Researcher: A tyrosine on the target, a bacterial SWIM-type domain-containing protein, meets both CDR1 and the framework of our nanobody.

The target is: MARITLFAQSDAEEPFEVVFTREDGKLTIRCNCPEGISDRICEHKTRLASNDYLMLANPGEMRELMEAHLWVIQSPVSDLLLRLFDLQRDDKQDDRLREKIEHEIALAMKEGSLIDSP

The starting nanobody is: QVQLVESGGGSVQAGGSLRLSCAASGSISFGNNAAWFRQAPGKGREGVAVIHLEGYYADAVKGRFTISQDNAKNTLYLQMNSLKPEDTAMYYCAAARMLRLGAPIGSPSVYDYWGQGTQVTVSS

Co-folded model of the target and the binder:
């Protein structure tokens, strides 16, 4: 089992904790923000998974962020994130499709998604 | 709203150097998915240098150009040395929120965000 813990920017008193876990070839991602505790998608998980260093609360975690991102792009979670980002870029008005993709991402992050072997 | 703004272009004689900068505004970071493209008059937009895992440089600029990134300033750079007249082009900075493994990183089609461009003119 490998584990990476990153701290995400927060309007709260303390940063949110985002945990990437790699076990038995599966990647899970959890956040302790209100959305993450409810096993929903949140900006902390999605932005850190996409190597967005502006979301890091601790800039000294850049190397860890890159490693977590490498796990993500080797997993099917990356395809789902790319689909979500496409909808956001195109200013989509299809709330049903967006909510469906967000649910699929949340499920994959909670239950785990296989990481491709190099 | 995300904006990329290039600067540092200009006119220079062959053999000279220029350093291009690209500042990102809004909520986008360059991450590991940033590139410089160029377009000469009457030609298509071509990849020049890419930061992505292994990255790459176009054959025509290898050893002369260096791409780099300053995460603290959210800024991308292109150091251009030993400039030649054939380097004359409009230079564009580009970024993607995310690229999958095996993406065609030299293709403009995989990048989500683009700057307006900065002109580089190299005279004999």
């Amino acid at each position: 089992m490998a584990r990476i813990t990153l701290f995400a920017q927060s309007d709260a008193e303390e940063p949110f904790e985002v945990v990437f876990t790699r076990e038995d070839g599966k990647l899970t991602i959890r956040c302790n923000c209100p959305e993450g505790i409810s096993d929903r998608i949140c900006e902390h998980k999605t932005r850190l998974a996409s190597n967005d260093y502006l979301m890091l609360a601790n800039p000294g975690e850049m190397r860890e962020l890159m490693e977590a991102h490498l796990w993500v792009i080797q997993s099917p979670v990356s395809d789902l994130l790319l689909r979500l980002f496409d909808l956001q870029r195109d200013d989509k008005q299809d709330d049903r499709l967006r909510e469906k993709i967000e649910h699929e991402i949340a499920l994959a992050m909670k239950e785990g998604s296989l990481i491709d072997s190099p | 709203q995300v904006q990329l703004v290039e600067s540092g272009g200009g006119s220079v004689q062959a053999g000279g150097s220029l350093r291009l900068s690209c500042a990102a505004s809004g909520s986008i970071s360059f991450g590991n998915n940033a590139a410089w493209f160029r377009q000469a008059p009457g030609k298509g937009r071509e990849g020049v240098a890419v930061i992505h895992l292994e990255g790459y440089y176009a054959d025509a600029v290898k050893g002369r150009f260096t791409i780099s990134q300053d995460n603290a300033k959210n800024t991308l750079y292109l150091q251009m040395n030993s400039l030649k007249p054939e380097d004359t082009a409009m230079y564009y900075c580009a970024a993607a929120r995310m690229l999958r493994l095996g993406a065609p990183i030299g293709s403009p089609s995989v990048y989500d965000y683009w700057g307006q461009g900065t002109q580089v003119t190299v005279s004999s």

Numbering is sequential along each chain. How do they fit together?

Modeller: That tyrosine is the target's Y53, which hydrogen-bonds to the binder's N74 and F30 backbone. CDR3 lies across a helical surface that includes the target's I73, L82, F85 and R89. All structures and binding outcomes here are computer predictions, not measurements.

Researcher: What does S29->T in CDR1 do?

Modeller: It is predicted to be very harmful. The binder's S29 hydrogen-bonds to the target's D52 and nestles against D52, Y53 and L54. With threonine, the candidate has no reliable placement. The hydroxyl survives, so the added methyl may be the difficulty.

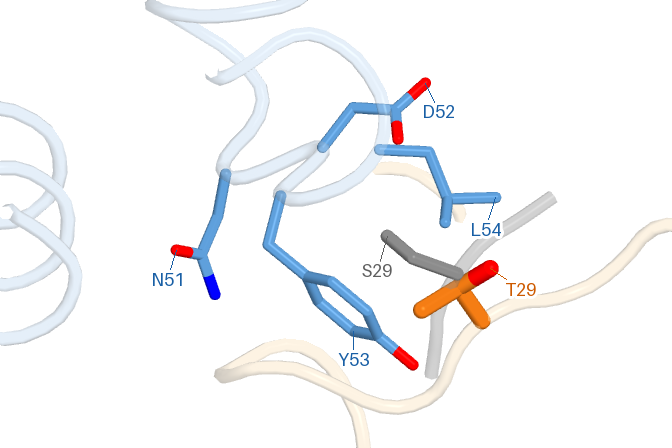
S29->T near the target's N51, D52, Y53 and L54, with the old side chain gray, the new one orange and target residues blue. Throughout, dashed lines are the polar contacts of just the one model drawn; the description keeps to bonds found in a majority of the models.

Researcher: And L101->D in CDR3?

Modeller: That is predicted to be harmless, though no improvement. Leucine rests against the target's I73, which aspartate only grazes. The binder's G31 and R97 gain hydrogen bonds, perhaps offsetting the weaker hydrophobic contact. The starting design remains the running best.

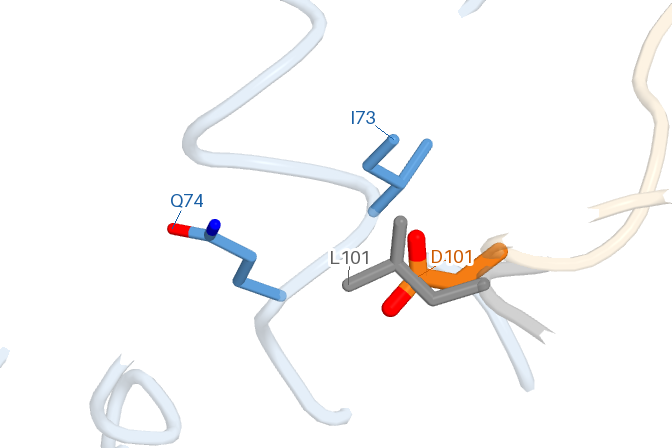
L101->D beside the target's I73 and Q74.

Researcher: What about M98->I + D112->E, both in CDR3?

Modeller: A large predicted loss, with the binding arrangement left uncertain. M98 ordinarily sits among the target's S50, H69, S78, L81, L82 and F85, while D112 forms a salt bridge with its R89. Branched isoleucine may fit poorly where flexible methionine does, but the pair cannot separate the two effects.

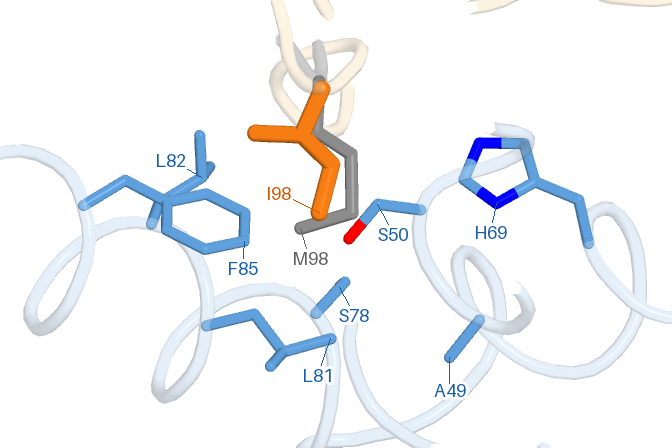
M98->I among target residues including S50, H69, L81, L82 and F85.

Researcher: How does N32->G in CDR1 fare?

Modeller: It is predicted to be helpful and becomes the running best. Asparagine's contact with the target's M66 goes, but the binder's G31 backbone now hydrogen-bonds to the target's N51, and the binder's L99 meets its H69 and I73. Glycine's backbone freedom may let the loops settle more closely.

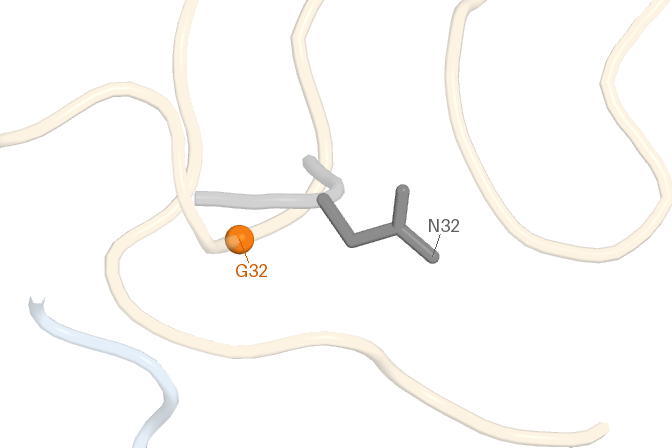
N32->G, with the old binder laid onto the new pose and no target residue close enough to draw.

Researcher: With G32 in place, what of L53->V in CDR2?

Modeller: This is a predicted loss. The binder's leucine just brushes the target's L70 and I73, and valine makes no lasting contact. The shorter side chain probably cannot reach that hydrophobic patch, so leucine stays.

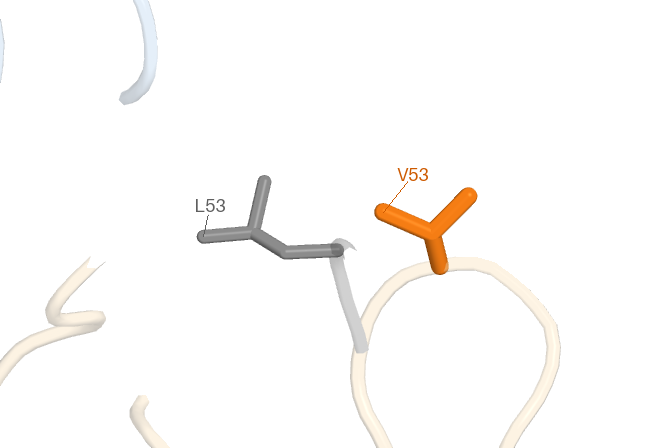
L53->V, with the old binder laid onto the new pose and no target residue near enough to show.

Researcher: What happens with M98->G?

Modeller: The predicted loss is large, and no convincing complex emerges. Glycine removes the side chain lodged between the target's H69, L81, L82 and their neighbours. Since this substitution comes alone, it suggests that methionine serves as an anchor.

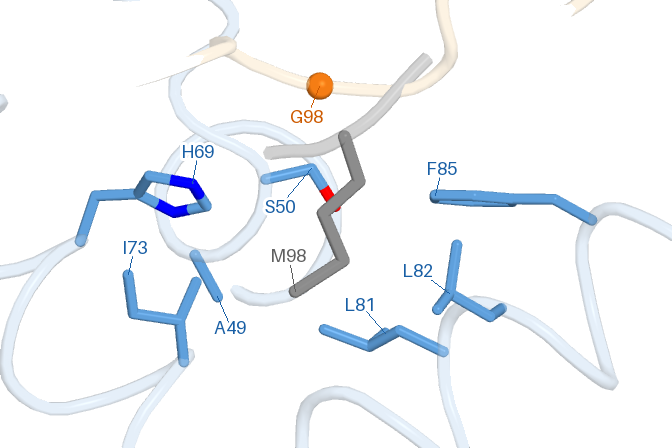
M98->G amid target residues including H69, I73, L81, L82 and F85.

Researcher: And F30->Y in CDR1 + L99->M in CDR3?

Modeller: Together they are predicted to be strongly harmful. The binder's F30 makes a backbone hydrogen bond to the target's Y53, whereas Y30 hardly reaches that residue. M99 keeps leucine's contacts with the target's H69 and I73 but loses M66. Either change could be responsible.

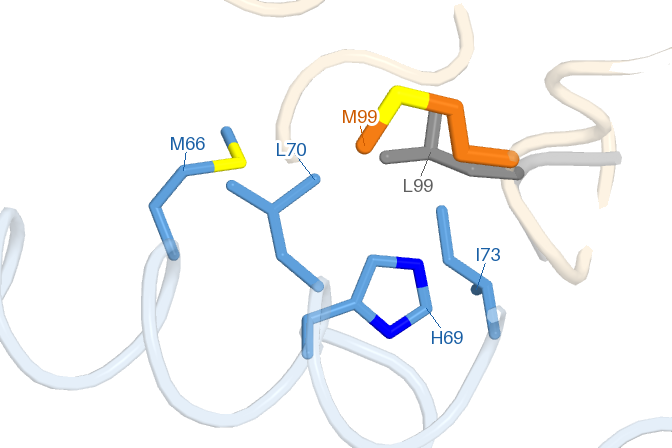
L99->M facing the target's M66, H69, L70 and I73.

Researcher: How about S29->W + L101->I?

Modeller: A severe predicted loss, without a trustworthy pose. Tryptophan puts a bulky ring where serine bonds to the target's D52, and isoleucine reshapes the side chain touching its I73. Position 101 tolerated aspartate earlier, so position 29 is the likelier cause, though it is not isolated here.

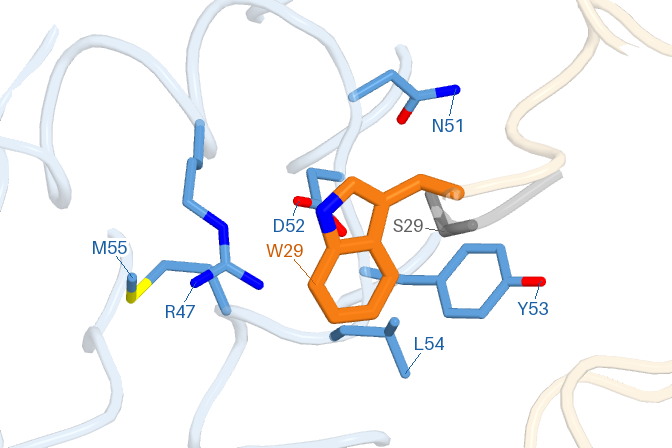
S29->W laid onto the earlier design's pose, near target residues including D52, Y53 and L54.

Researcher: What does R100->N in CDR3 bring?

Modeller: It is predicted to be very harmful. In the running best, arginine lies against the target's L82, and with asparagine the nanobody cannot be placed with confidence. Both length and positive charge are lost, and either could matter near the target's acidic D79 and D86.

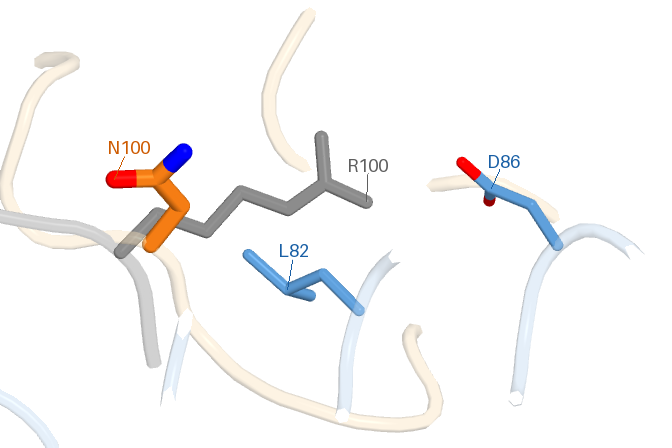
R100->N beside the target's L82 and D86.

Researcher: And S29->M?

Modeller: The candidate shows a large predicted loss and no dependable binding mode. Methionine cannot reproduce serine's side-chain hydrogen bond to the target's D52, and it needs more room beside Y53 and L54.

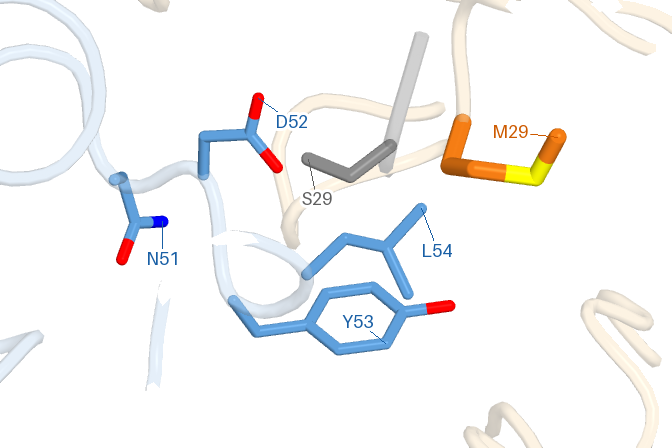
S29->M next to the target's N51, D52, Y53 and L54.

Researcher: What about S29->L?

Modeller: Leucine is also predicted to be highly harmful, again leaving the pose in doubt. Although the target's Y53 and L54 offer hydrophobic surface, the spot seems to suit a small polar residue that can engage its D52.

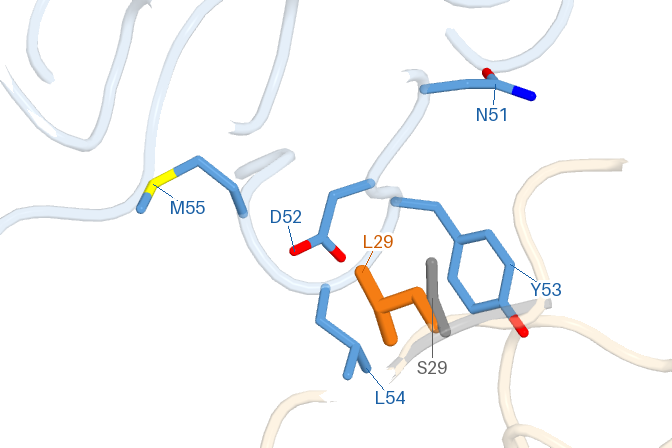
S29->L laid onto the earlier design's pose, by target residues including D52, Y53 and L54.

Researcher: How does S29->G + L99->F compare?

Modeller: It is a predicted loss, though a milder one. G29 bonds to the target's D52 through its backbone, but serine's contacts with Y53 and L54 vanish, as does the binder's F30 hydrogen bond to Y53. F99 only skims the target's I73, giving up M66 and H69. The blame cannot be divided, but a pose survives with glycine, which fits the idea that space at 29 is tight.

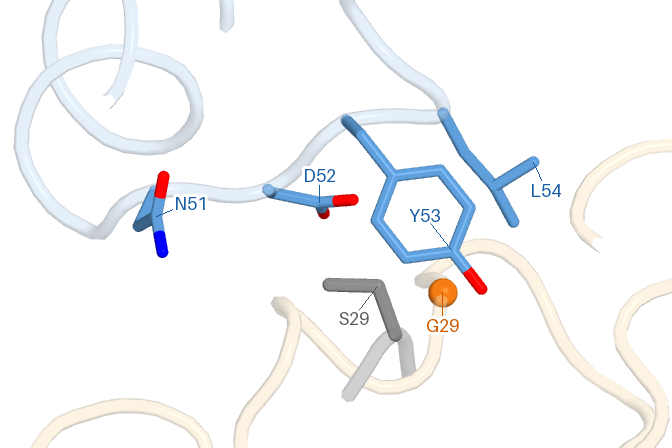
S29->G alongside the target's N51, D52, Y53 and L54.

Researcher: What comes of G31->D + D112->R?

Modeller: The pair is predicted to be very harmful, and no credible arrangement remains. Aspartate at 31 might disturb the backbone shape that bonds to the target's N51. Arginine at 112 replaces the salt-bridge partner of the target's R89 with a like charge. Both explanations are plausible, and neither is tested alone.

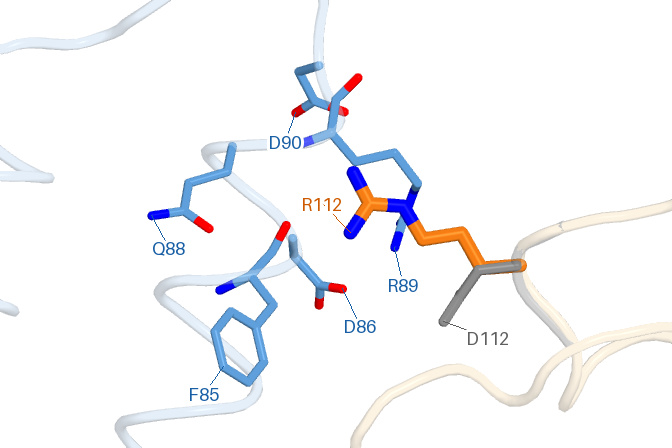
D112->R laid onto the earlier design's pose, near target residues including D86, Q88 and R89.

Researcher: And S107->D + D112->E in CDR3?

Modeller: That is a predicted gain, and both substitutions join the running best. Position 107 has no persistent target contact before or after. E112 still touches the target's R89, without the salt bridge but also without aspartate's closeness to the negative D86. Less repulsion may help, although the binder's L99 loses its contacts with the target's H69 and I73, and neither substitution can claim the credit. The result also points to M98->I as the likelier problem in the earlier pair.

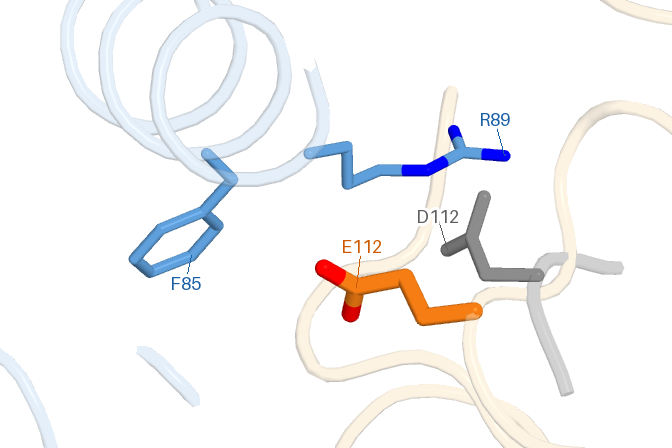
D112->E beside the target's F85 and R89.

Researcher: What does N33->A in CDR1 do?

Modeller: Alanine is predicted to be helpful and is carried into the running best. Neither residue makes steady contact with the target, so the contacts do not explain the gain.

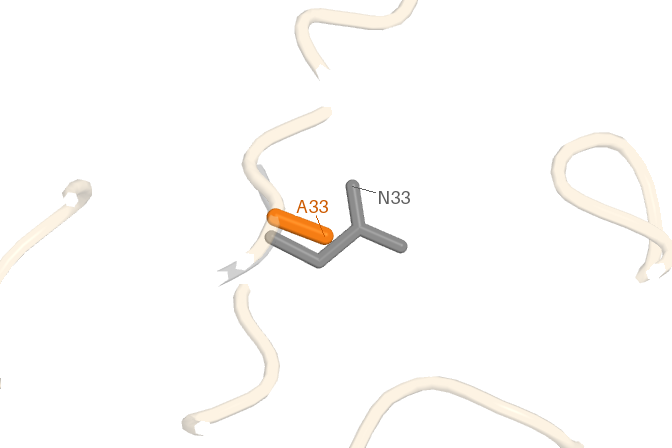
N33->A, with no target residue close enough to draw.

Researcher: And R97->M in CDR3?

Modeller: It brings a large predicted loss. Arginine lies against the target's F85 and hydrogen-bonds to that residue's backbone and to Q88. Methionine keeps the ring contact but loses both bonds, and the binder's L53 leaves the target's L70. The binder's Y113 newly touches the target's R89, yet arginine's polar tip appears to be worth more.

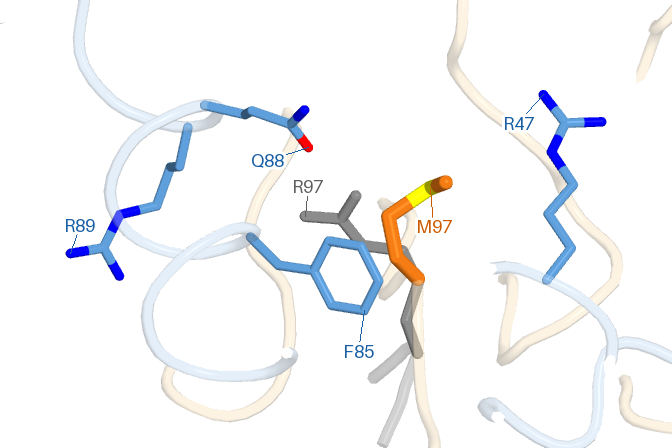
R97->M near the target's R47, F85, Q88 and R89.

Researcher: Which design comes out best overall?

Modeller: The one carrying N32->G + N33->A + S107->D + D112->E. It shows a large predicted gain over the start, with a confidently modelled interface.

Its sequence is: QVQLVESGGGSVQAGGSLRLSCAASGSISFGGAAAWFRQAPGKGREGVAVIHLEGYYADAVKGRFTISQDNAKNTLYLQMNSLKPEDTAMYYCAAARMLRLGAPIGDPSVYEYWGQGTQVTVSS

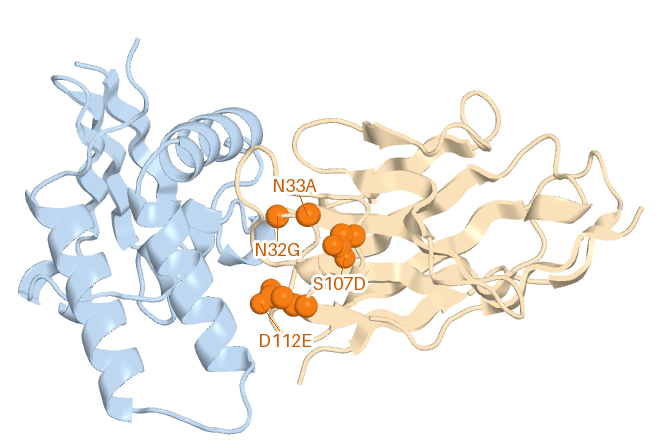
The final complex, with the target pale blue, the binder pale orange and side chains that differ from the start as orange spheres.

Researcher: So what does this target want from a binder?

Modeller: Around the target's N51 to L54, the predictions favor serine at binder position 29, backbone hydrogen bonds from F30 and G31, and the framework's N71 and N74 against the target's Y53. On the helices, they favor methionine at 98 reaching among the target's H69, I73, L81 and L82, and leucine at 53 long enough to meet its L70 and I73. Arginine is preferred at 97, bonding to the target's F85 backbone and Q88, and at 100, beside its L82. Position 101 looks more forgiving.

They also favor small residues at 32 and 33, and glutamate at 112 by the target's R89 together with aspartate at 107. They disfavor anything tried that is larger than serine at 29, glycine at 98, valine at 53, methionine at 97 and asparagine at 100. Aspartate at 31, arginine at 112, isoleucine at 98, tyrosine at 30 and the replacements at 99 deserve caution, though the evidence against them comes only from paired substitutions.